# Fitting an antibody Fv to a cyanobacterial DUF1818 protein

The surface this antibody covers on a cyanobacterial DUF1818 domain-containing protein consists mainly of a long helix and a neighbouring strand, with the C-terminal helix off to one side. It mixes hydrophobic side chains with several glutamates. Every structure and binding effect here is a computed prediction, not a measurement.

Target: MLNFTDRNSAKKLLRGDGWRIGFRSDVDLYKGLVGAESWAIELTESEFKDFCKLASQLAETMQVMASELSDGEKICCTLETEDICLEVNGYPHDFNLHFQLLTGRRSEGFWDEGAVPFLIEAIAHLLN

Starting Fv: VH: EVQLVQSGAEVKKPGASVKVSCKASGYTFTKSFMHWVRQAPGQGLEWIGGIQLITGQEFYRRKFQGRVTMTADTSTSTVYMELSSLRSEDTAVYYCARQSTRVDELRFYWGQGTLVTVSS VL: DVQVTQSPSSLSASVGDRVTITCRSSQSHYPDVLFYNLSWYLHKPGKAPQLLIYEASKRASGVPDRFSGSGSGTDFTLTISSLQPEDFATYYCQQLLVPFTTFGQGTKVEIK

Backbone model:
Amino acid sequence: MLNFTDRNSAKKLLRGDGWRIGFRSDVDLYKGLVGAESWAIELTESEFKDFCKLASQLAETMQVMASELSDGEKICCTLETEDICLEVNGYPHDFNLHFQLLTGRRSEGFWDEGAVPFLIEAIAHLLN
Amino acid sequence: EVQLVQSGAEVKKPGASVKVSCKASGYTFTKSFMHWVRQAPGQGLEWIGGIQLITGQEFYRRKFQGRVTMTADTSTSTVYMELSSLRSEDTAVYYCARQSTRVDELRFYWGQGTLVTVSS
Amino acid sequence: DVQVTQSPSSLSASVGDRVTITCRSSQSHYPDVLFYNLSWYLHKPGKAPQLLIYEASKRASGVPDRFSGSGSGTDFTLTISSLQPEDFATYYCQQLLVPFTTFGQGTKVEIK
């Protein structure tokens, strides 16, 4: 299927229950899109790449923390770039994701635990 | 400039507790992780745990869980690590290390170290 | 457990020698995360660890160009192209997966 680095398509949109993520190379400014069923936020290419990078790091963090923490502990972990902040909250195998756009449009988004694993998988496909 | 100033050397008897402080300056205190790392004589660097300052969430390496507590005082920009039930093997230099929440700054900025000696 | 295995544990070298130290991280679902969170430190007794390389291949400010880093997947390398007298120290790789971190066991570089 199409991925973020595949230049054969000008537009890629992936979606599932409670999430969507897209990238289109045929526009000048807001090439990225992240969202859920009832909301979406357009992102510049830089912001979108940052989003994908932070989400991947936090997903790996949660996998590692599953082996290092006592059972039943909730965790909250935050990472940011100049433009965006991501925060995961919950259990290592069952967590939500909160997004903040820190500059420009100053938007927020949230994905519940049911959406996050599939959104992360979609990000991995886009980066590869 | 990032500065981390740690409390002075401590000598303790086995079974006691030690509390090491780390006062931070030169950055936004709550936009960081504060880690504690130790080095026993002749040994490598060993991560003990850390605290995410914006959430207050503590993370401890399993080996130390139950013996270590990390706390922060945002009003003084100071982090504390308390290690209890001390043993001779806990003799080490203890470092605090700041890490930004920014992914392009995922490097440690180290304090000067605090020697803790546990001897009978 | 997340593991970082460093080799060799020690080596003897002369000034001017090329030195290579390797570090292997645990497998990851997201290999780029390992690359971007792999650092190399120099450590001398009585001093705090000094950052040499971050993001696997980027030299920290003030670090001489004889130090270089490379790697892919789970395997990473620190190279000192021409060893200098001040380079005799213990070297550590660090894998950071915020907030958790793991150090390699260290490589002591001694004068031959």
């Amino acid at each position: 299927m199409l991925n973020f680095t595949d230049r054969n398509s000008a537009k890629k949109l992936l979606r599932g229950d409670g999430w969507r993520i897209g990238f289109r190379s045929d526009v000048d400014l807001y090439k990225g899109l992240v969202g859920a069923e009832s909301w979406a936020i357009e992102l510049t290419e830089s912001e979108f790449k940052d989003f994908c990078k932070l989400a991947s790091q936090l997903a790996e963090t949660m996998q590692v923390m599953a082996s290092e923490l006592s059972d039943g502990e909730k965790i909250c972990c935050t990472l940011e770039t100049e433009d965006i902040c991501l925060e995961v909250n919950g259990y290592p195998h069952d967590f939500n994701l909160h997004f903040q756009l820190l500059t420009g449009r100053r938007s927020e988004g949230f994905w519940d635990e049911g959406a996050v694993p599939f959104l992360i998988e979609a990000i991995a496909h886009l980066l590869n | 400039e990032v500065q981390l100033v740690q409390s002075g050397a401590e000598v303790k008897k086995p079974g006691a507790s030690v509390k090491v402080s780390c006062k931070a300056s030169g950055y936004t205190f709550t936009k960081s992780f504060m880690h504690w790392v130790r080095q026993a004589p002749g040994q490598g660097l060993e991560w003990i745990g850390g605290i995410q300052l914006i959430t207050g969430q503590e993370f401890y390496r399993r080996k130390f869980q139950g013996r270590v507590t990390m706390t922060a005082d945002t009003s003084t920009s100071t982090v504390y690590m308390e290690l209890s039930s001390l043993r001779s093997e806990d003799t080490a230099v203890y470092y605090c290390a700041r890490q930004s929440t920014r992914v392009d700054e995922l490097r440690f900025y180290w304090g000067q170290g605090t020697l803790v000696t546990v001897s009978s | 457990d997340v593991q970082v295995t460093q080799s060799p544990s020690s080596l003897s070298a002369s000034v001017g020698d090329r030195v290579t130290i390797t570090c292997r991280s645990s497998q990851s679902h997201y290999p780029d995360v390992l690359f971007y969170n792999l650092s190399w430190y120099l450590h001398k007794p009585g001093k705090a660890p000094q950052l040499l390389i971050y993001e696997a291949s980027k030299r920290a400010s003030g670090v001489p160009d004889r130090f270089s880093g490379s790697g892919s997947g789970t395997d990473f390398t620190l190279t000192i192209s021409s060893l200098q007298p001040e380079d005799f120290a213990t070297y550590y790789c660090q894998q950071l997966l915020v907030p958790f971190t793991t150090f390699g066991q260290g490589t002591k570089v001694e004068i031959k």

Binder residues carry H: or L: for the heavy or light chain, and unprefixed residues belong to the target. Numbering runs sequentially along each chain, without an antibody scheme. Each step is built on and compared with the current lead, initially the starting Fv.

## Along the strand and across the helices

Step 1. Checked H:Gln52Ile in silico; it looks like a wash. In CDR-H2, the glutamine only grazes Cys76, Cys77 and Thr78. Isoleucine settles against Ile75, but H:Thr101 stops packing against Glu80, so the changes may cancel. The starting Fv stays the current lead.

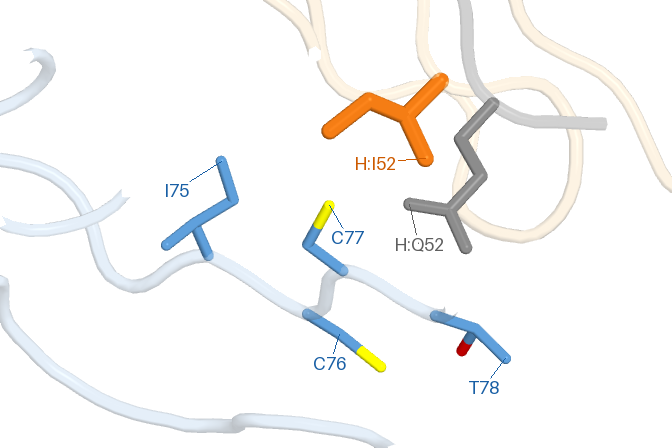
H:Gln52Ile, with the old side chain in gray, the new one in orange, and target residues Ile75 through Thr78 in blue. Only one of the repeated predictions is pictured each time, with dashes for its possible hydrogen bonds; a bond that most other predictions lack is treated as absent in the text.

Step 2. Flag on H:Gln52Val + L:Tyr30Arg: a large predicted affinity loss. The CDR-L1 tyrosine spans two helices, touching Ser56, Ala59, Glu60 and Ile120. The variant cannot be placed reliably on the target, so there are no new contacts to read. Trading that ring for a charge could be costly, but the valine may share the blame. Both are dropped.

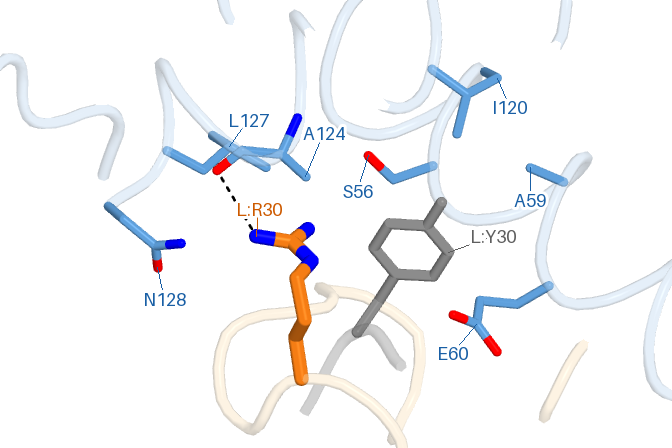
L:Tyr30Arg, shown with target residues including Ser56, Ala59, Glu60 and Ile120.

Step 3. Predicted binding verdict on H:Gln52Val + H:Thr101Lys: worsened. In CDR-H3, lysine keeps threonine's backbone hydrogen bond and packing with Glu80 and reaches Thr78, but loses the side-chain hydrogen bond. Valine finds no lasting contact, and H:Phe33 leaves Cys77. New hydrogen bonds from H:Gln57 apparently don't compensate. The two effects can't be separated, and neither substitution is kept.

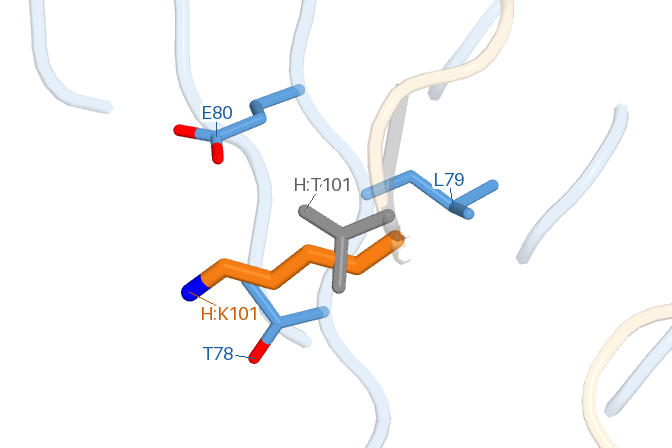
H:Thr101Lys beside target Thr78, Leu79 and Glu80.

Step 4. The way I see it, H:Gln52Trp + H:Val103Asn is a loss for predicted binding. Tryptophan lies against Cys77 and Thr78, while H:Phe33 again loses Cys77. In CDR-H3, asparagine retains valine's Leu54 contact and backbone bond to Glu80, but gives up Leu79. An amide may suit those leucines poorly, or the bulky tryptophan may disturb its neighbours. The pair is discarded.

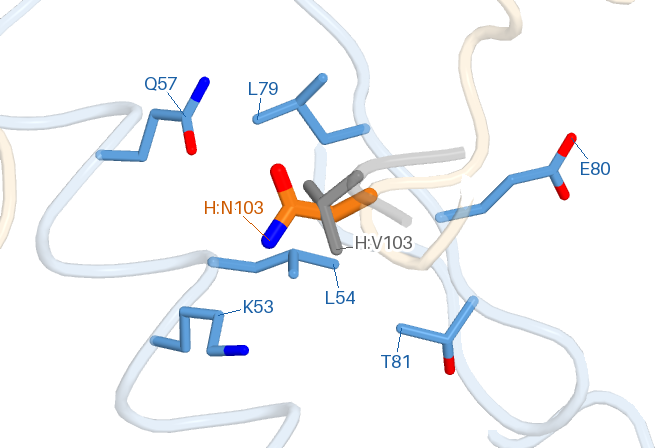
H:Val103Asn among target residues including Leu54, Leu79 and Glu80.

## The CDR3 loops, where helix meets strand

Step 5. In the model, L:Pro99Leu renders the binder stickier toward the target. This CDR-L3 proline touches only Met65, whereas leucine reaches Thr61, Met65 and Cys77. The longer hydrophobic side chain plausibly fills space between helix and strand. The heavy chain sheds some packing, but H:Gln52 gains a hydrogen bond to the Cys76 backbone, and H:Gln57 bonds to the backbones of Lys74 and Cys76. This becomes the current lead.

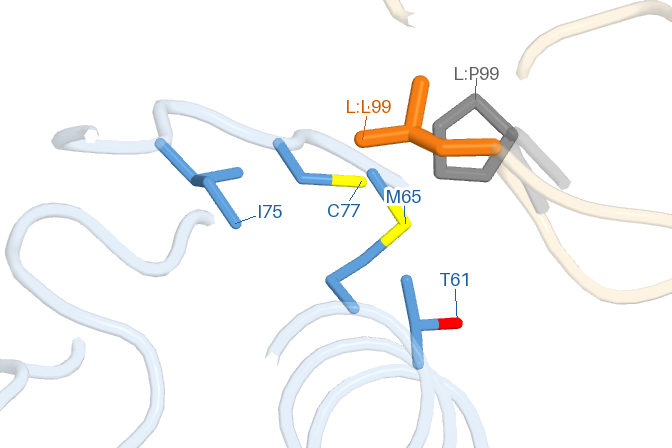
L:Pro99Leu with target Thr61, Met65, Ile75 and Cys77.

Step 6. Binding is computed for H:Thr101Ile, which neither helps nor hurts. The backbone bond to Glu80 survives, and the hydroxyl's hydrogen bond gives way to packing against Thr78 and Glu80. That seems an even trade, and the current lead keeps threonine.

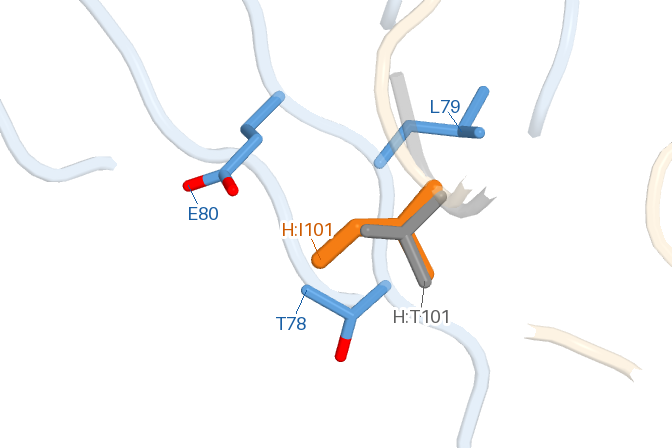
H:Thr101Ile next to target Thr78, Leu79 and Glu80.

## The light chain along the long helix

Step 7. Checked L:Phe100Pro in silico; it looks like a severe downgrade. The CDR-L3 phenylalanine rests on Val64 and Glu68, and with proline no trustworthy complex emerges. Losing the ring, constraining the loop's backbone, or both could be responsible. Phenylalanine stays.

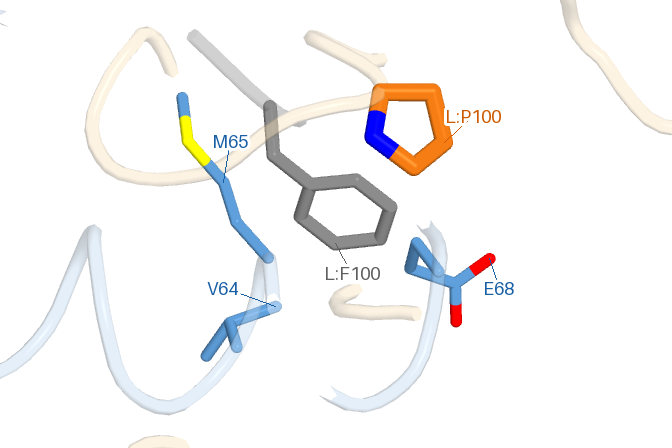
L:Phe100Pro, shown with target Val64, Met65 and Glu68.

Step 8. Flag on L:Ser28Glu + L:Phe35His: a predicted no-op for affinity. Both sit in CDR-L1. Serine's hydrogen bond to Glu60 dwindles to a glancing contact, unsurprising between two acids, but L:His29 picks up a bond to Glu60 that may compensate. Neither residue at L:35 engages the target consistently. The pair is not carried forward.

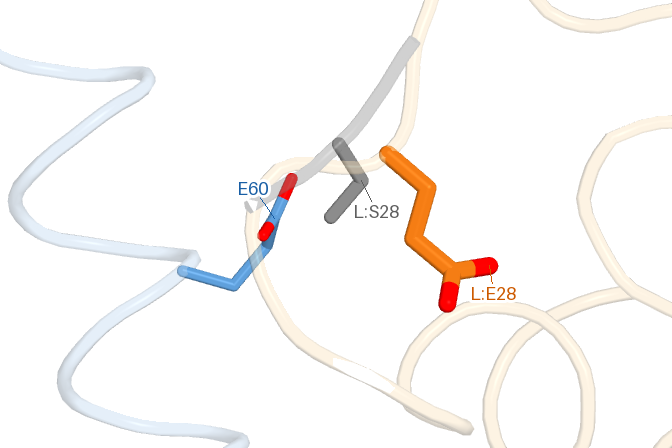
L:Ser28Glu near target Glu60.

Step 9. Predicted binding verdict on L:Val98Pro: improved. Valine in this CDR-L3 position contacts Cys77 and Leu79. Proline keeps Leu79, while H:Phe33 returns to Cys77 and H:Gln52 loses its bond to Cys76. These contacts don't obviously explain the gain; perhaps proline steadies a useful loop shape. It joins L:Leu99 in the current lead.

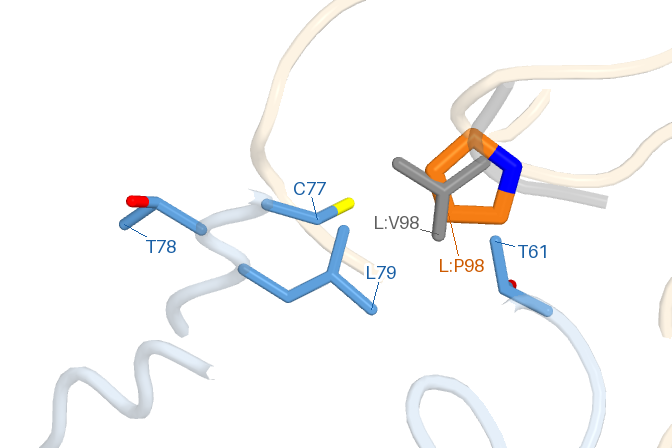
L:Val98Pro with target Thr61, Cys77, Thr78 and Leu79.

## The heavy chain along the strand

Step 10. As I read it, H:Asp104Glu is a non-event for predicted binding. The CDR-H3 aspartate has no stable partner on the target, and the longer glutamate merely brushes Glu80, Thr81 and Glu82. Extending an acid toward an acidic patch presumably offers little, and aspartate remains.

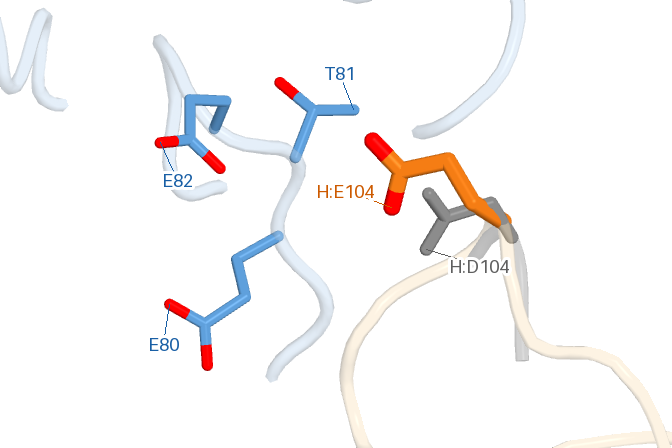
H:Asp104Glu near target Glu80, Thr81 and Glu82.

Step 11. As modelled, H:Gln52Ile + H:Thr101Ile makes the binder stickier toward the target. H:Ile101 again swaps a side-chain hydrogen bond for packing against Thr78 and Glu80, preserving the backbone bond. H:Ile52 skims Ile75 and Cys76, where glutamine skims Cys76 through Thr78, and L:His29 gains a hydrogen bond to Glu60. Both substitutions enter the current lead.

Each is neutral alone in steps 1 and 6, but on earlier leads. They may cooperate, or the altered CDR-L3 may change their value. For instance, H:Gln52 has no Cys76 hydrogen bond left to lose after step 9.

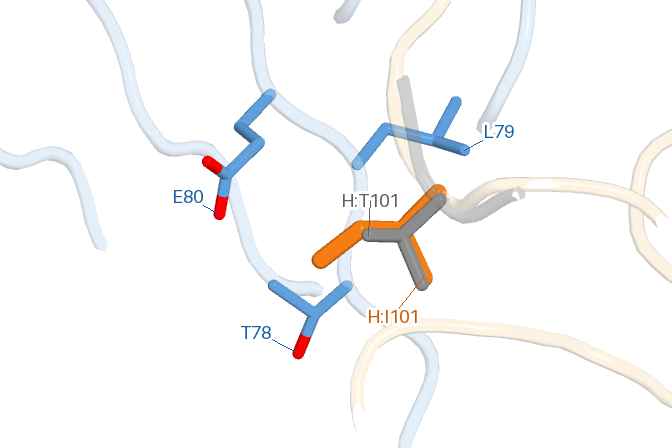
H:Thr101Ile alongside target Thr78, Leu79 and Glu80.

Step 12. Binding is computed for H:Ile54Tyr + H:Gln57Gly, and it hardly moves. In CDR-H2, tyrosine keeps isoleucine's packing against Thr78 and adds a hydrogen bond to that residue's backbone. Glycine forfeits glutamine's bonds to the Lys74 and Cys76 backbones. A gain may be offsetting a loss, though neither is tested alone. The current lead is unchanged.

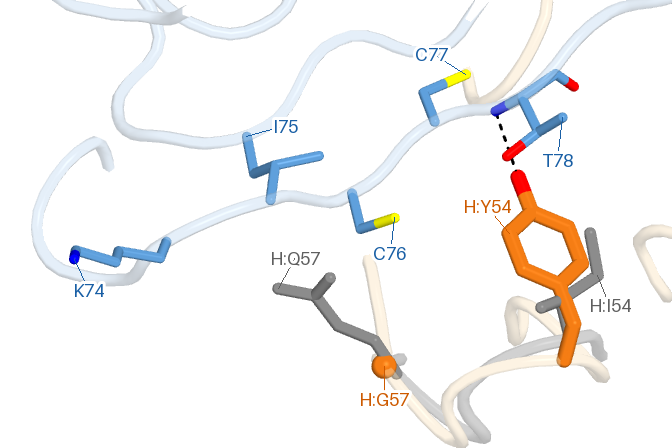
H:Ile54Tyr + H:Gln57Gly along target residues Lys74 through Thr78.

## Aromatic residues on the flanks

Step 13. Checked L:Tyr30Phe in silico; it comes out about level. Tyrosine contacts Ala59, Glu60 and Ile120, and its backbone bonds to Glu60. Phenylalanine keeps Ala59 and Ile120 and adds Ser56, Ile123, Ala124 and Leu127, but both it and L:His29 let go of Glu60. Extra hydrophobic contact with the C-terminal helix seems to balance the lost polar bonds. Tyrosine stays.

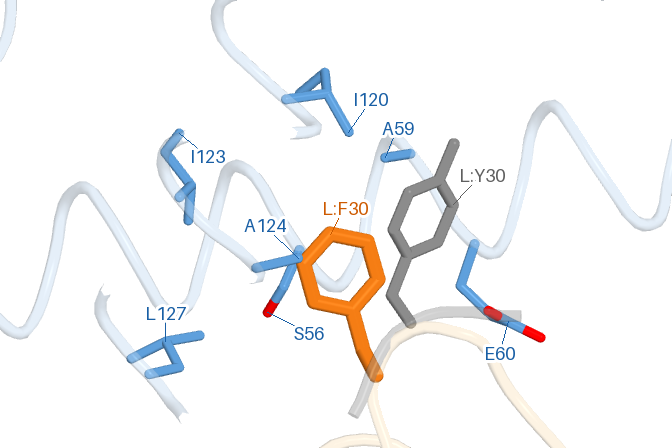
L:Tyr30Phe among target residues including Ala59, Glu60, Ile120, Ala124 and Leu127.

Step 14. Flag on H:Phe59Ile: a predicted affinity loss. The CDR-H2 phenylalanine only just reaches Met65 and Leu69, and isoleucine sits more firmly against both. However, L:Leu99 loses Met65 and L:Pro31 loses Ala124. My inference is that closer packing here disrupts more valuable contacts elsewhere. The substitution is dropped.

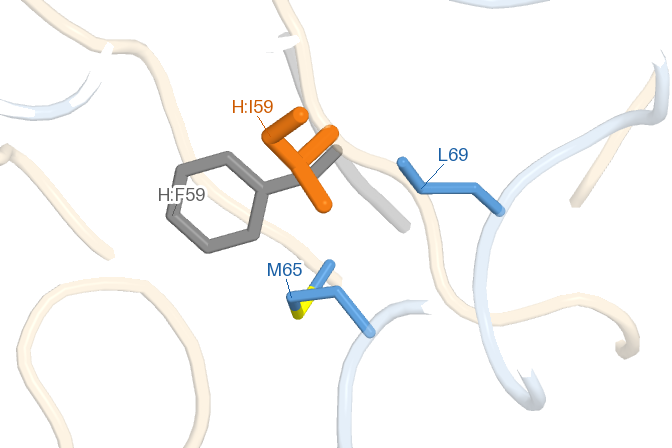
H:Phe59Ile beside target Met65 and Leu69.

## The whole interface

The best design is the one from step 11, carrying H:Gln52Ile + H:Thr101Ile + L:Val98Pro + L:Pro99Leu. Its predicted binding is far better than that of the starting Fv.

Final Fv: VH: EVQLVQSGAEVKKPGASVKVSCKASGYTFTKSFMHWVRQAPGQGLEWIGGIILITGQEFYRRKFQGRVTMTADTSTSTVYMELSSLRSEDTAVYYCARQSIRVDELRFYWGQGTLVTVSS VL: DVQVTQSPSSLSASVGDRVTITCRSSQSHYPDVLFYNLSWYLHKPGKAPQLLIYEASKRASGVPDRFSGSGSGTDFTLTISSLQPEDFATYYCQQLLPLFTTFGQGTKVEIK

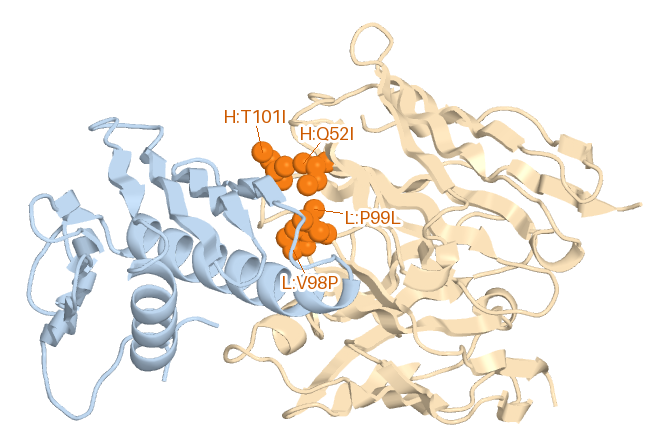
The final complex, with the target in pale blue, the binder in pale orange, and side chains that differ from the start as orange spheres.

The predictions favor a hydrophobic CDR-L3 spanning helix and strand: proline at L:98 against Thr61 and Leu79, leucine at L:99 reaching Thr61, Met65 and Cys77, and phenylalanine at L:100 over Val64 and Glu68. Along the strand, they favor isoleucines together at H:52 and H:101, with the backbones of H:101 and H:Val103 bonded to Glu80. On the flanks, either tyrosine or phenylalanine serves at L:30, and phenylalanine is preferred at H:59.

They argue against proline at L:100 and isoleucine at H:59. Arginine at L:30, lysine at H:101, asparagine at H:103, and valine or tryptophan at H:52 also warrant caution, though each appears only in a paired substitution.